The target is superoxide dismutase from a Solirubrobacterales bacterium.

Target sequence: MAGASVKVLAILRPRGASDVRAAIASHAVEELRALWQLYSQGTVREMYSPGGPGAILILETESPATAEALLEQLPLLANHVMALELIELRPFAALRMLFAEAGRD

Starting minibinder sequence: MSEKKVIILEFELDGEEYEIEVEVSADVDEEEVRKIFKQLIELIKEDEGLREYIRENIDELEIKLEQIFN

Modelled complex:
Amino acid sequence: MAGASVKVLAILRPRGASDVRAAIASHAVEELRALWQLYSQGTVREMYSPGGPGAILILETESPATAEALLEQLPLLANHVMALELIELRPFAALRMLFAEAGRD
Amino acid sequence: MSEKKVIILEFELDGEEYEIEVEVSADVDEEEVRKIFKQLIELIKEDEGLREYIRENIDELEIKLEQIFN
């Protein structure tokens, strides 16, 4: 019950087909500042670069809705430069069985 | 069909010098890259935790700059 949080995968990708580089560049400093606030607070736990424009974030929040609300405040999402996809992560079922057997709970 | 070029960016954190290489399309204005980079470094230097994170994850800085300008 304590730490009732969920792990959420966030995928940020350019919203449209248009060239968004200038828009990304114009928000870059404030995006880093906002993202760092989330990371330093422990809300964003991991940050990765995909193979193209965008970001992959791992968050721990009270709910996927909380994660969405926080991330939509990031400048690139708030200004509709990027689009957001959220996927709630749960332990992989087969791996969970292996850990339960090894750890004996 | 874009050719690529490499921009070399140097900076210092806590007395240690760093160099990153940013590969961008040849048509990217190098002055814009350096302007944004300077602003990012100023932000990074303001926060001890962020300085430490960047020191340990220097490759991510290169990747993110490339994403901004590619």
């Amino acid at each position: 019950m304590a730490g009732a949080s969920v792990k959420v995968l966030a995928i940020l990708r350019p919203r449209g087909a248009s060239d968004v580089r200038a828009a990304i560049a114009s928000h870059a400093v404030e995006e880093l500042r906002a993202l760092w606030q989330l990371y330093s607070q422990g809300t964003v736990r991991e940050m990765y670069s995909p193979g193209g424009p965008g970001a992959i974030l791992i968050l721990e929040t009270e709910s996927p809705a909380t994660a969405e609300a926080l991330l939509e405040q990031l400048p690139l999402l708030a200004n509709h430069v990027m689009a957001l996809e959220l996927i709630e992560l749960r332990p992989f079922a087969a791996l969970r069985m292996l850990f339960a057997e090894a750890g004996r709970d | 069909m874009s050719e690529k070029k490499v921009i070399i960016l140097e900076f210092e954190l806590d007395g240690e010098e760093y160099e990153i290489e940013v590969e961008v399309s040849a048509d990217v204005d190098e002055e814009e890259v350096r302007k944004i980079f300077k602003q990012l470094i100023e932000l990074i230097k303001e926060d001890e935790g962020l300085r430490e994170y960047i020191r340990e994850n220097i490759d991510e800085l290169e990747i993110k700059l490339e994403q901004i300008f590619n």

Every structure here, and every gain, loss or lack of change, is computed rather than measured.

L40→Q, in the binder's first helix, is predicted to be harmless. Leucine rests against target V29 and L32, whereas glutamine finds no lasting contact. The binder also adopts a different pose, so this says little about whether the original site accepts a polar side chain. The starting design is retained.

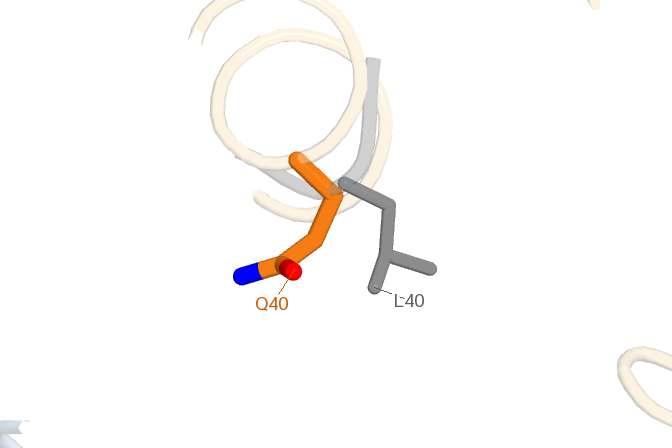
L40→Q with the old binder laid onto the new pose, the old side chain gray and the new one orange; target residues, blue in close-ups, are too distant to appear. Throughout, dashed lines are the polar contacts of just the one model drawn; a bond that most other predictions lack is treated as absent in the text.

With K64→F, in the third helix, the modelled interface improves. Lysine's hydrogen bond to the backbone of target G54 gives way to a ring lying against target A28, plausibly covering nonpolar surface that suits a charged group less well. Elsewhere, binder S25 gains a hydrogen bond to target R21, and binder Q39 leaves target V29. F64 is carried forward.

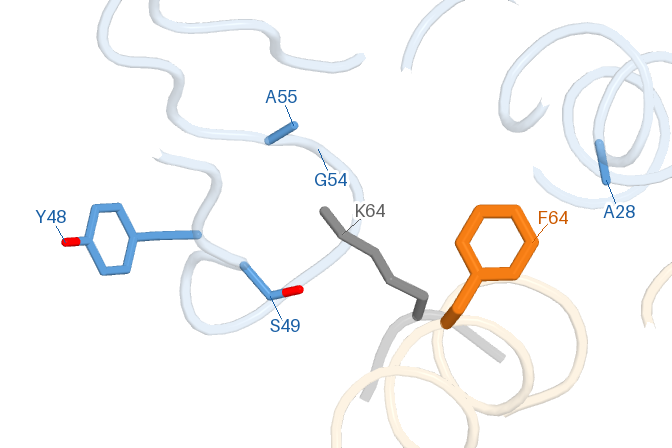
K64→F with target A28, Y48, S49, G54 and A55.

L40→D is predicted to be very harmful. Leucine touches target V29 in the best design so far, but with aspartate the binder has no reliable placement. Burying a short, charged side chain against a hydrophobic patch is probably costly, and L40 stays.

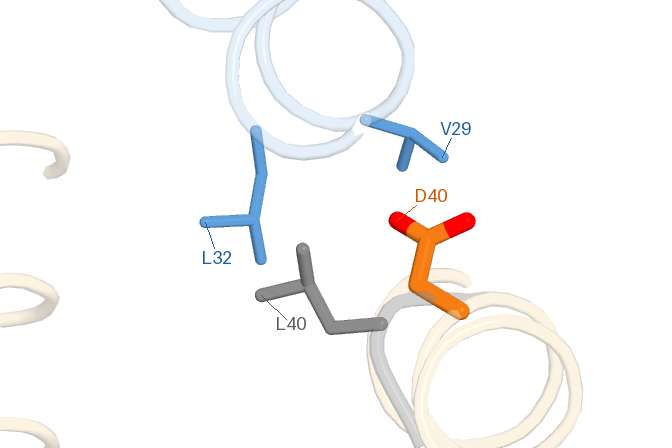
L40→D laid onto the earlier design's pose, with target V29 and L32.

Predicted binding is weaker with I68→M, in the third helix. Isoleucine contacts target A25 and A28; methionine keeps both and adds I24, while binder S25 loses its bond to target R21. The longer reach brings no benefit, perhaps because a compact, less flexible side chain fits better here. I68 is kept.

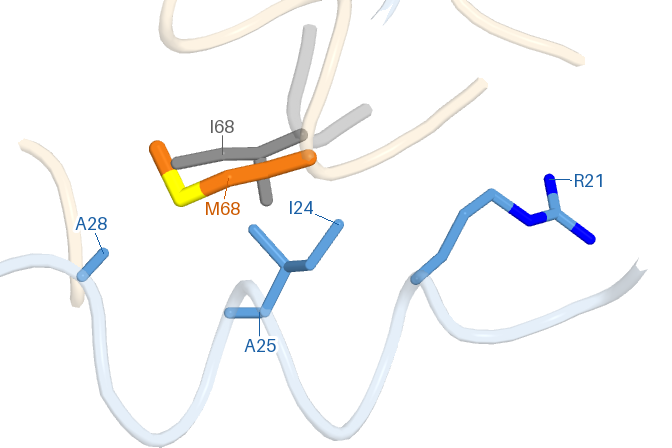
I68→M with target R21, I24, A25 and A28.

The modelled interface deteriorates with N70→D, at the binder's C-terminus. Both residues hydrogen-bond to target R21 through their backbone, and the new negative charge forms no salt bridge with it. The bond from binder S25 to R21 disappears, though the contacts offer no firm explanation. N70 remains.

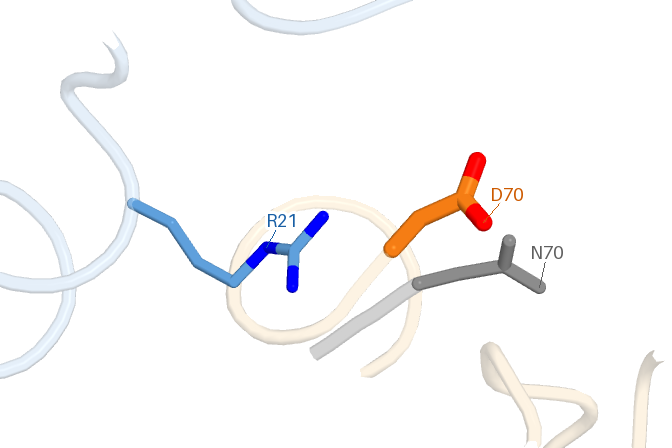
N70→D with target R21.

F64→Y leaves predicted binding about the same. Where phenylalanine lies against target A28, tyrosine hydrogen-bonds to that residue's backbone and contacts target L32. Binder S25 again lets go of target R21. The site appears to accept either ring, and F64 is retained.

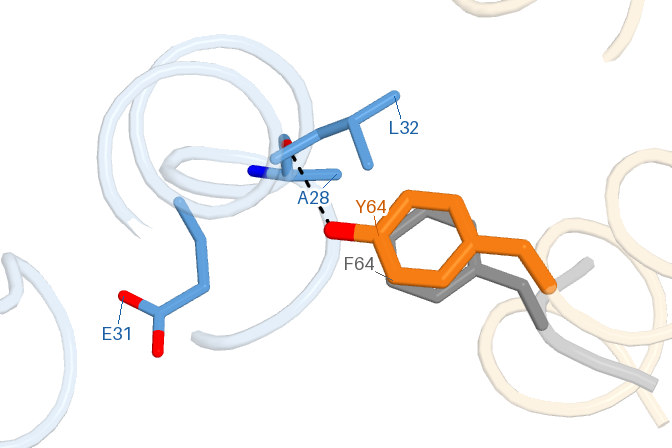
F64→Y with target A28, E31 and L32.

L50→F, in the second helix, is predicted to be helpful. Both side chains sit against target W36, but an aromatic ring may offer the tryptophan a broader surface. The gain comes despite the loss of the bond between binder S25 and target R21, suggesting that this bond is dispensable. F50 joins F64 in the best design so far.

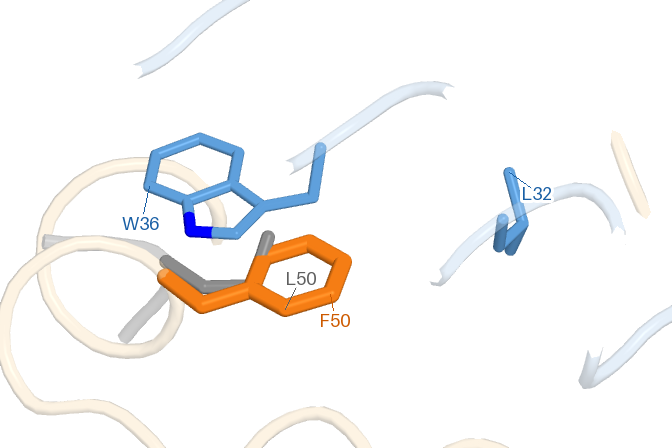
L50→F with target L32 and W36.

G49→D, also in the second helix, is predicted to be harmless. Glycine and aspartate each only graze target W36, so the charge probably stays in solvent. Binder F64 loses a contact with target L32 at no evident cost. The mutation is not adopted.

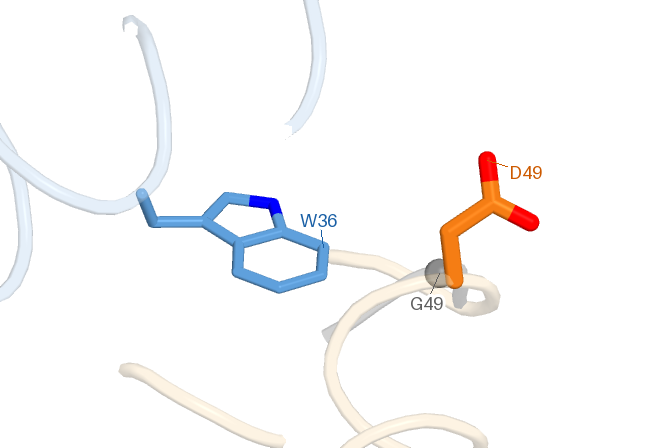
G49→D with target W36.

For L40→I, predicted binding is stronger. The side chain's contact shifts from target V29 to L32, and binder Q39 returns to V29. Isoleucine is similarly hydrophobic but branches closer to the backbone, a shape that may fit this stretch of target helix better. I40 is carried forward.

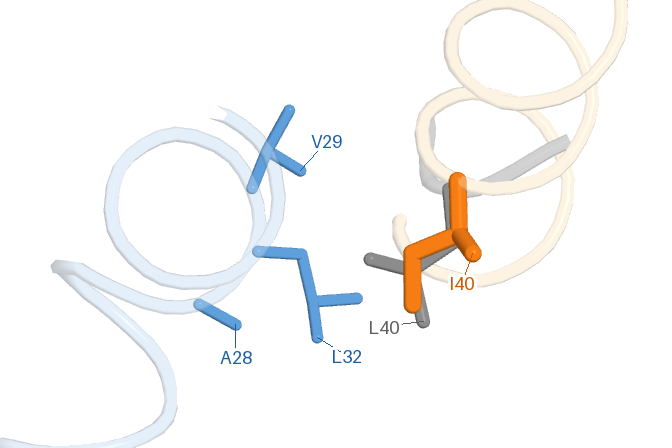
L40→I with target A28, V29 and L32.

F64→M is predicted to be harmful. Phenylalanine now spans target A28 and L32, while methionine holds only L32, with binder I68 taking up A28. Binder Q67 also stops resting on target G52 and P53, and binder N70 loses its backbone bond to target R21. A rigid ring may be needed to seat this end of the binder well, and F64 stays.

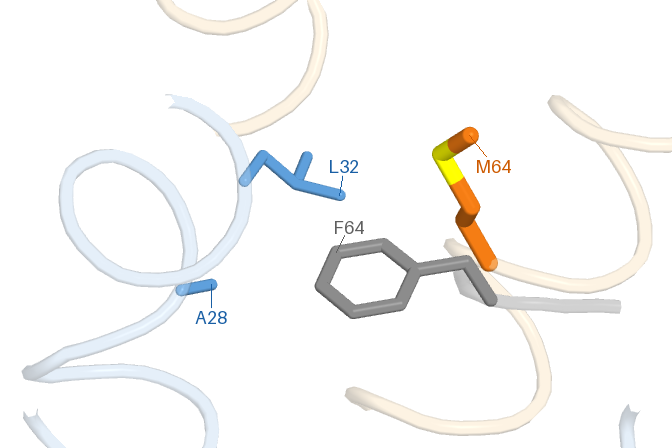
F64→M with target A28 and L32.

G49→D, this time alongside I40, makes no appreciable difference to predicted binding. As before, either residue merely brushes target W36, consistent with a position at the rim of the interface. Glycine is kept.

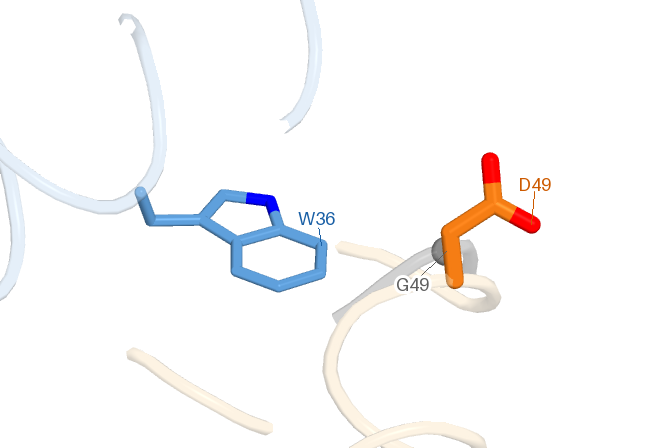
G49→D with target W36.

With F64→R, the modelled interface deteriorates sharply. Arginine gives up target A28 and L32 and only skims target Y48, S49 and G54, although binder I68 picks up A28. Like the original lysine, it is long and charged, and it seems a poor substitute for a ring on this nonpolar surface. It is discarded.

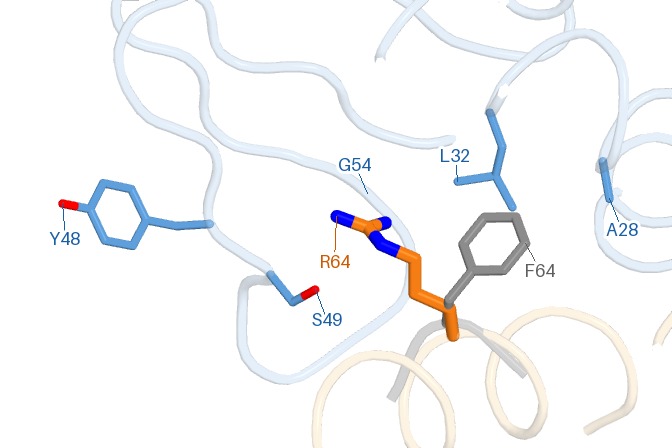
F64→R with target A28, L32, Y48, S49 and G54.

Predicted binding is much weaker after Y53→M, in the second helix. Tyrosine nestles against target W36, Y39 and M47; with methionine, no dependable pose emerges. The broad ring likely anchors the binder on this aromatic and sulfur-containing cluster in a way a slender chain cannot. Y53 is retained.

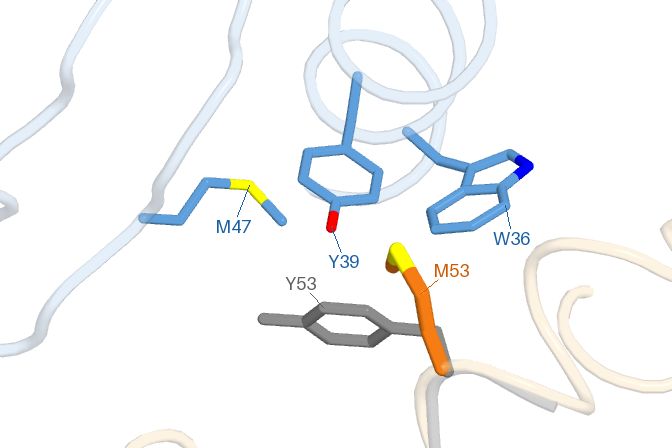
Y53→M laid onto the earlier design's pose, with target W36, Y39 and M47.

I40→Q is predicted to be very harmful. Isoleucine contacts target L32, whereas glutamine leaves the binder's placement uncertain. Glutamine was tolerated in the starting design, but in a different pose and without steady contact, so neither case suggests that it can occupy this hydrophobic site. I40 remains.

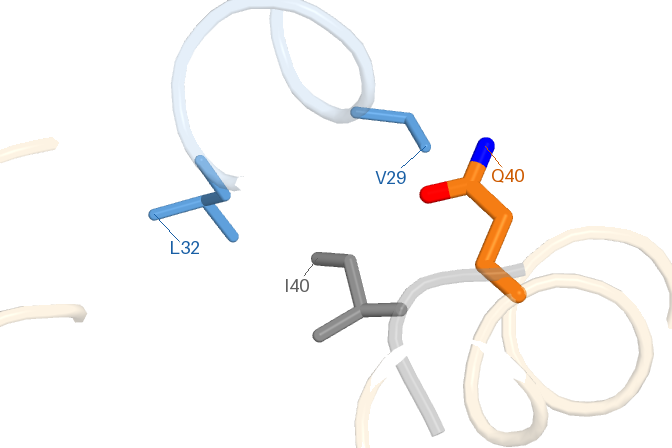
I40→Q laid onto the earlier design's pose, with target V29 and L32.

The modelled interface holds steady with I40→M. Methionine preserves the contact with target L32, which binder F50 now touches too. The site seems to accommodate several nonpolar shapes, but with no clear gain, isoleucine stays.

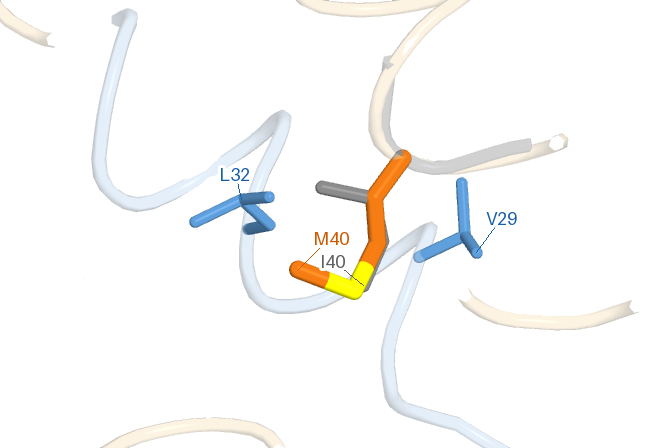
I40→M with target V29 and L32.

I36→L, in the binder's first helix, gives stronger predicted binding. Isoleucine touches target A25, while leucine covers both A25 and A28, and binder Q39 loses its contact with target V29. Branching farther from the backbone may let leucine reach across the two small alanines. L36 is kept.

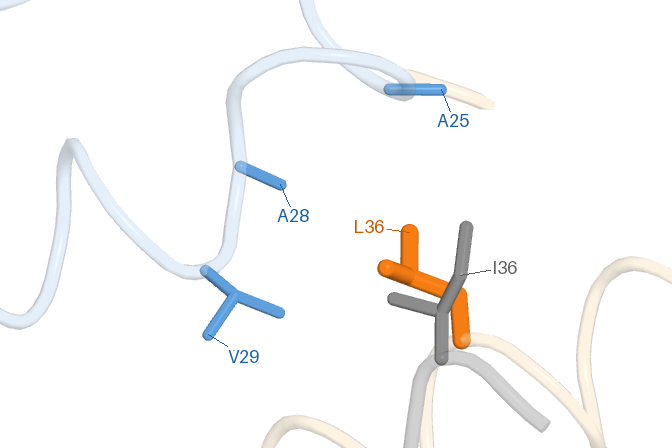
I36→L with target A25, A28 and V29.

The best design overall carries I36→L + L40→I + L50→F + K64→F. Its modelled interface is confidently placed, and its predicted binding is much stronger than that of the starting design.

Final sequence: MSEKKVIILEFELDGEEYEIEVEVSADVDEEEVRKLFKQIIELIKEDEGFREYIRENIDELEIFLEQIFN

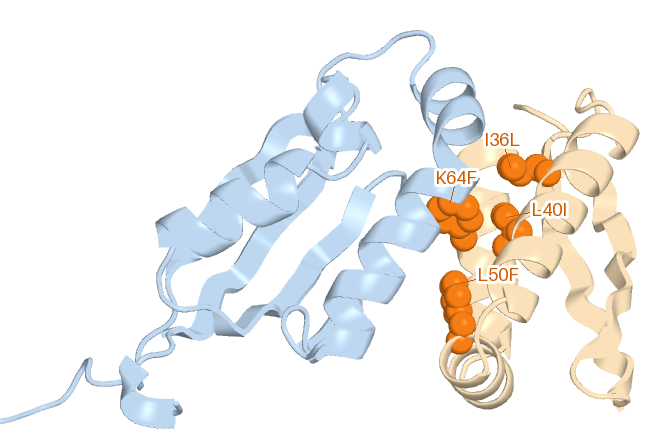
The whole final complex, with the target pale blue, the binder pale orange and the side chains that differ from the start as orange spheres.

The predictions favor hydrophobic cover for the target's helical surface at I24, A25, A28, V29 and L32. On the binder, that means leucine at 36, isoleucine or methionine at 40, isoleucine rather than methionine at 68, and an aromatic ring at 64, where phenylalanine and tyrosine fare alike. They also favor rings around target W36: binder F50, and Y53, which reaches target Y39 and M47 as well.

Binder L43 sits against target V29, L32 and R33. Polar links join binder E46 to target R33, binder D47 to target W36, and binder Q67 to the backbone of target G52 and G54. These four binder positions were never varied, so their individual value is unknown. Binder position 49 takes glycine or aspartate equally well.

The predictions argue against aspartate at binder position 40, or glutamine there in this pose, and against methionine at 53, lysine, arginine or methionine at 64, and aspartate at 70. Throughout, well-fitted nonpolar side chains appear to matter more than added hydrogen bonds or charge.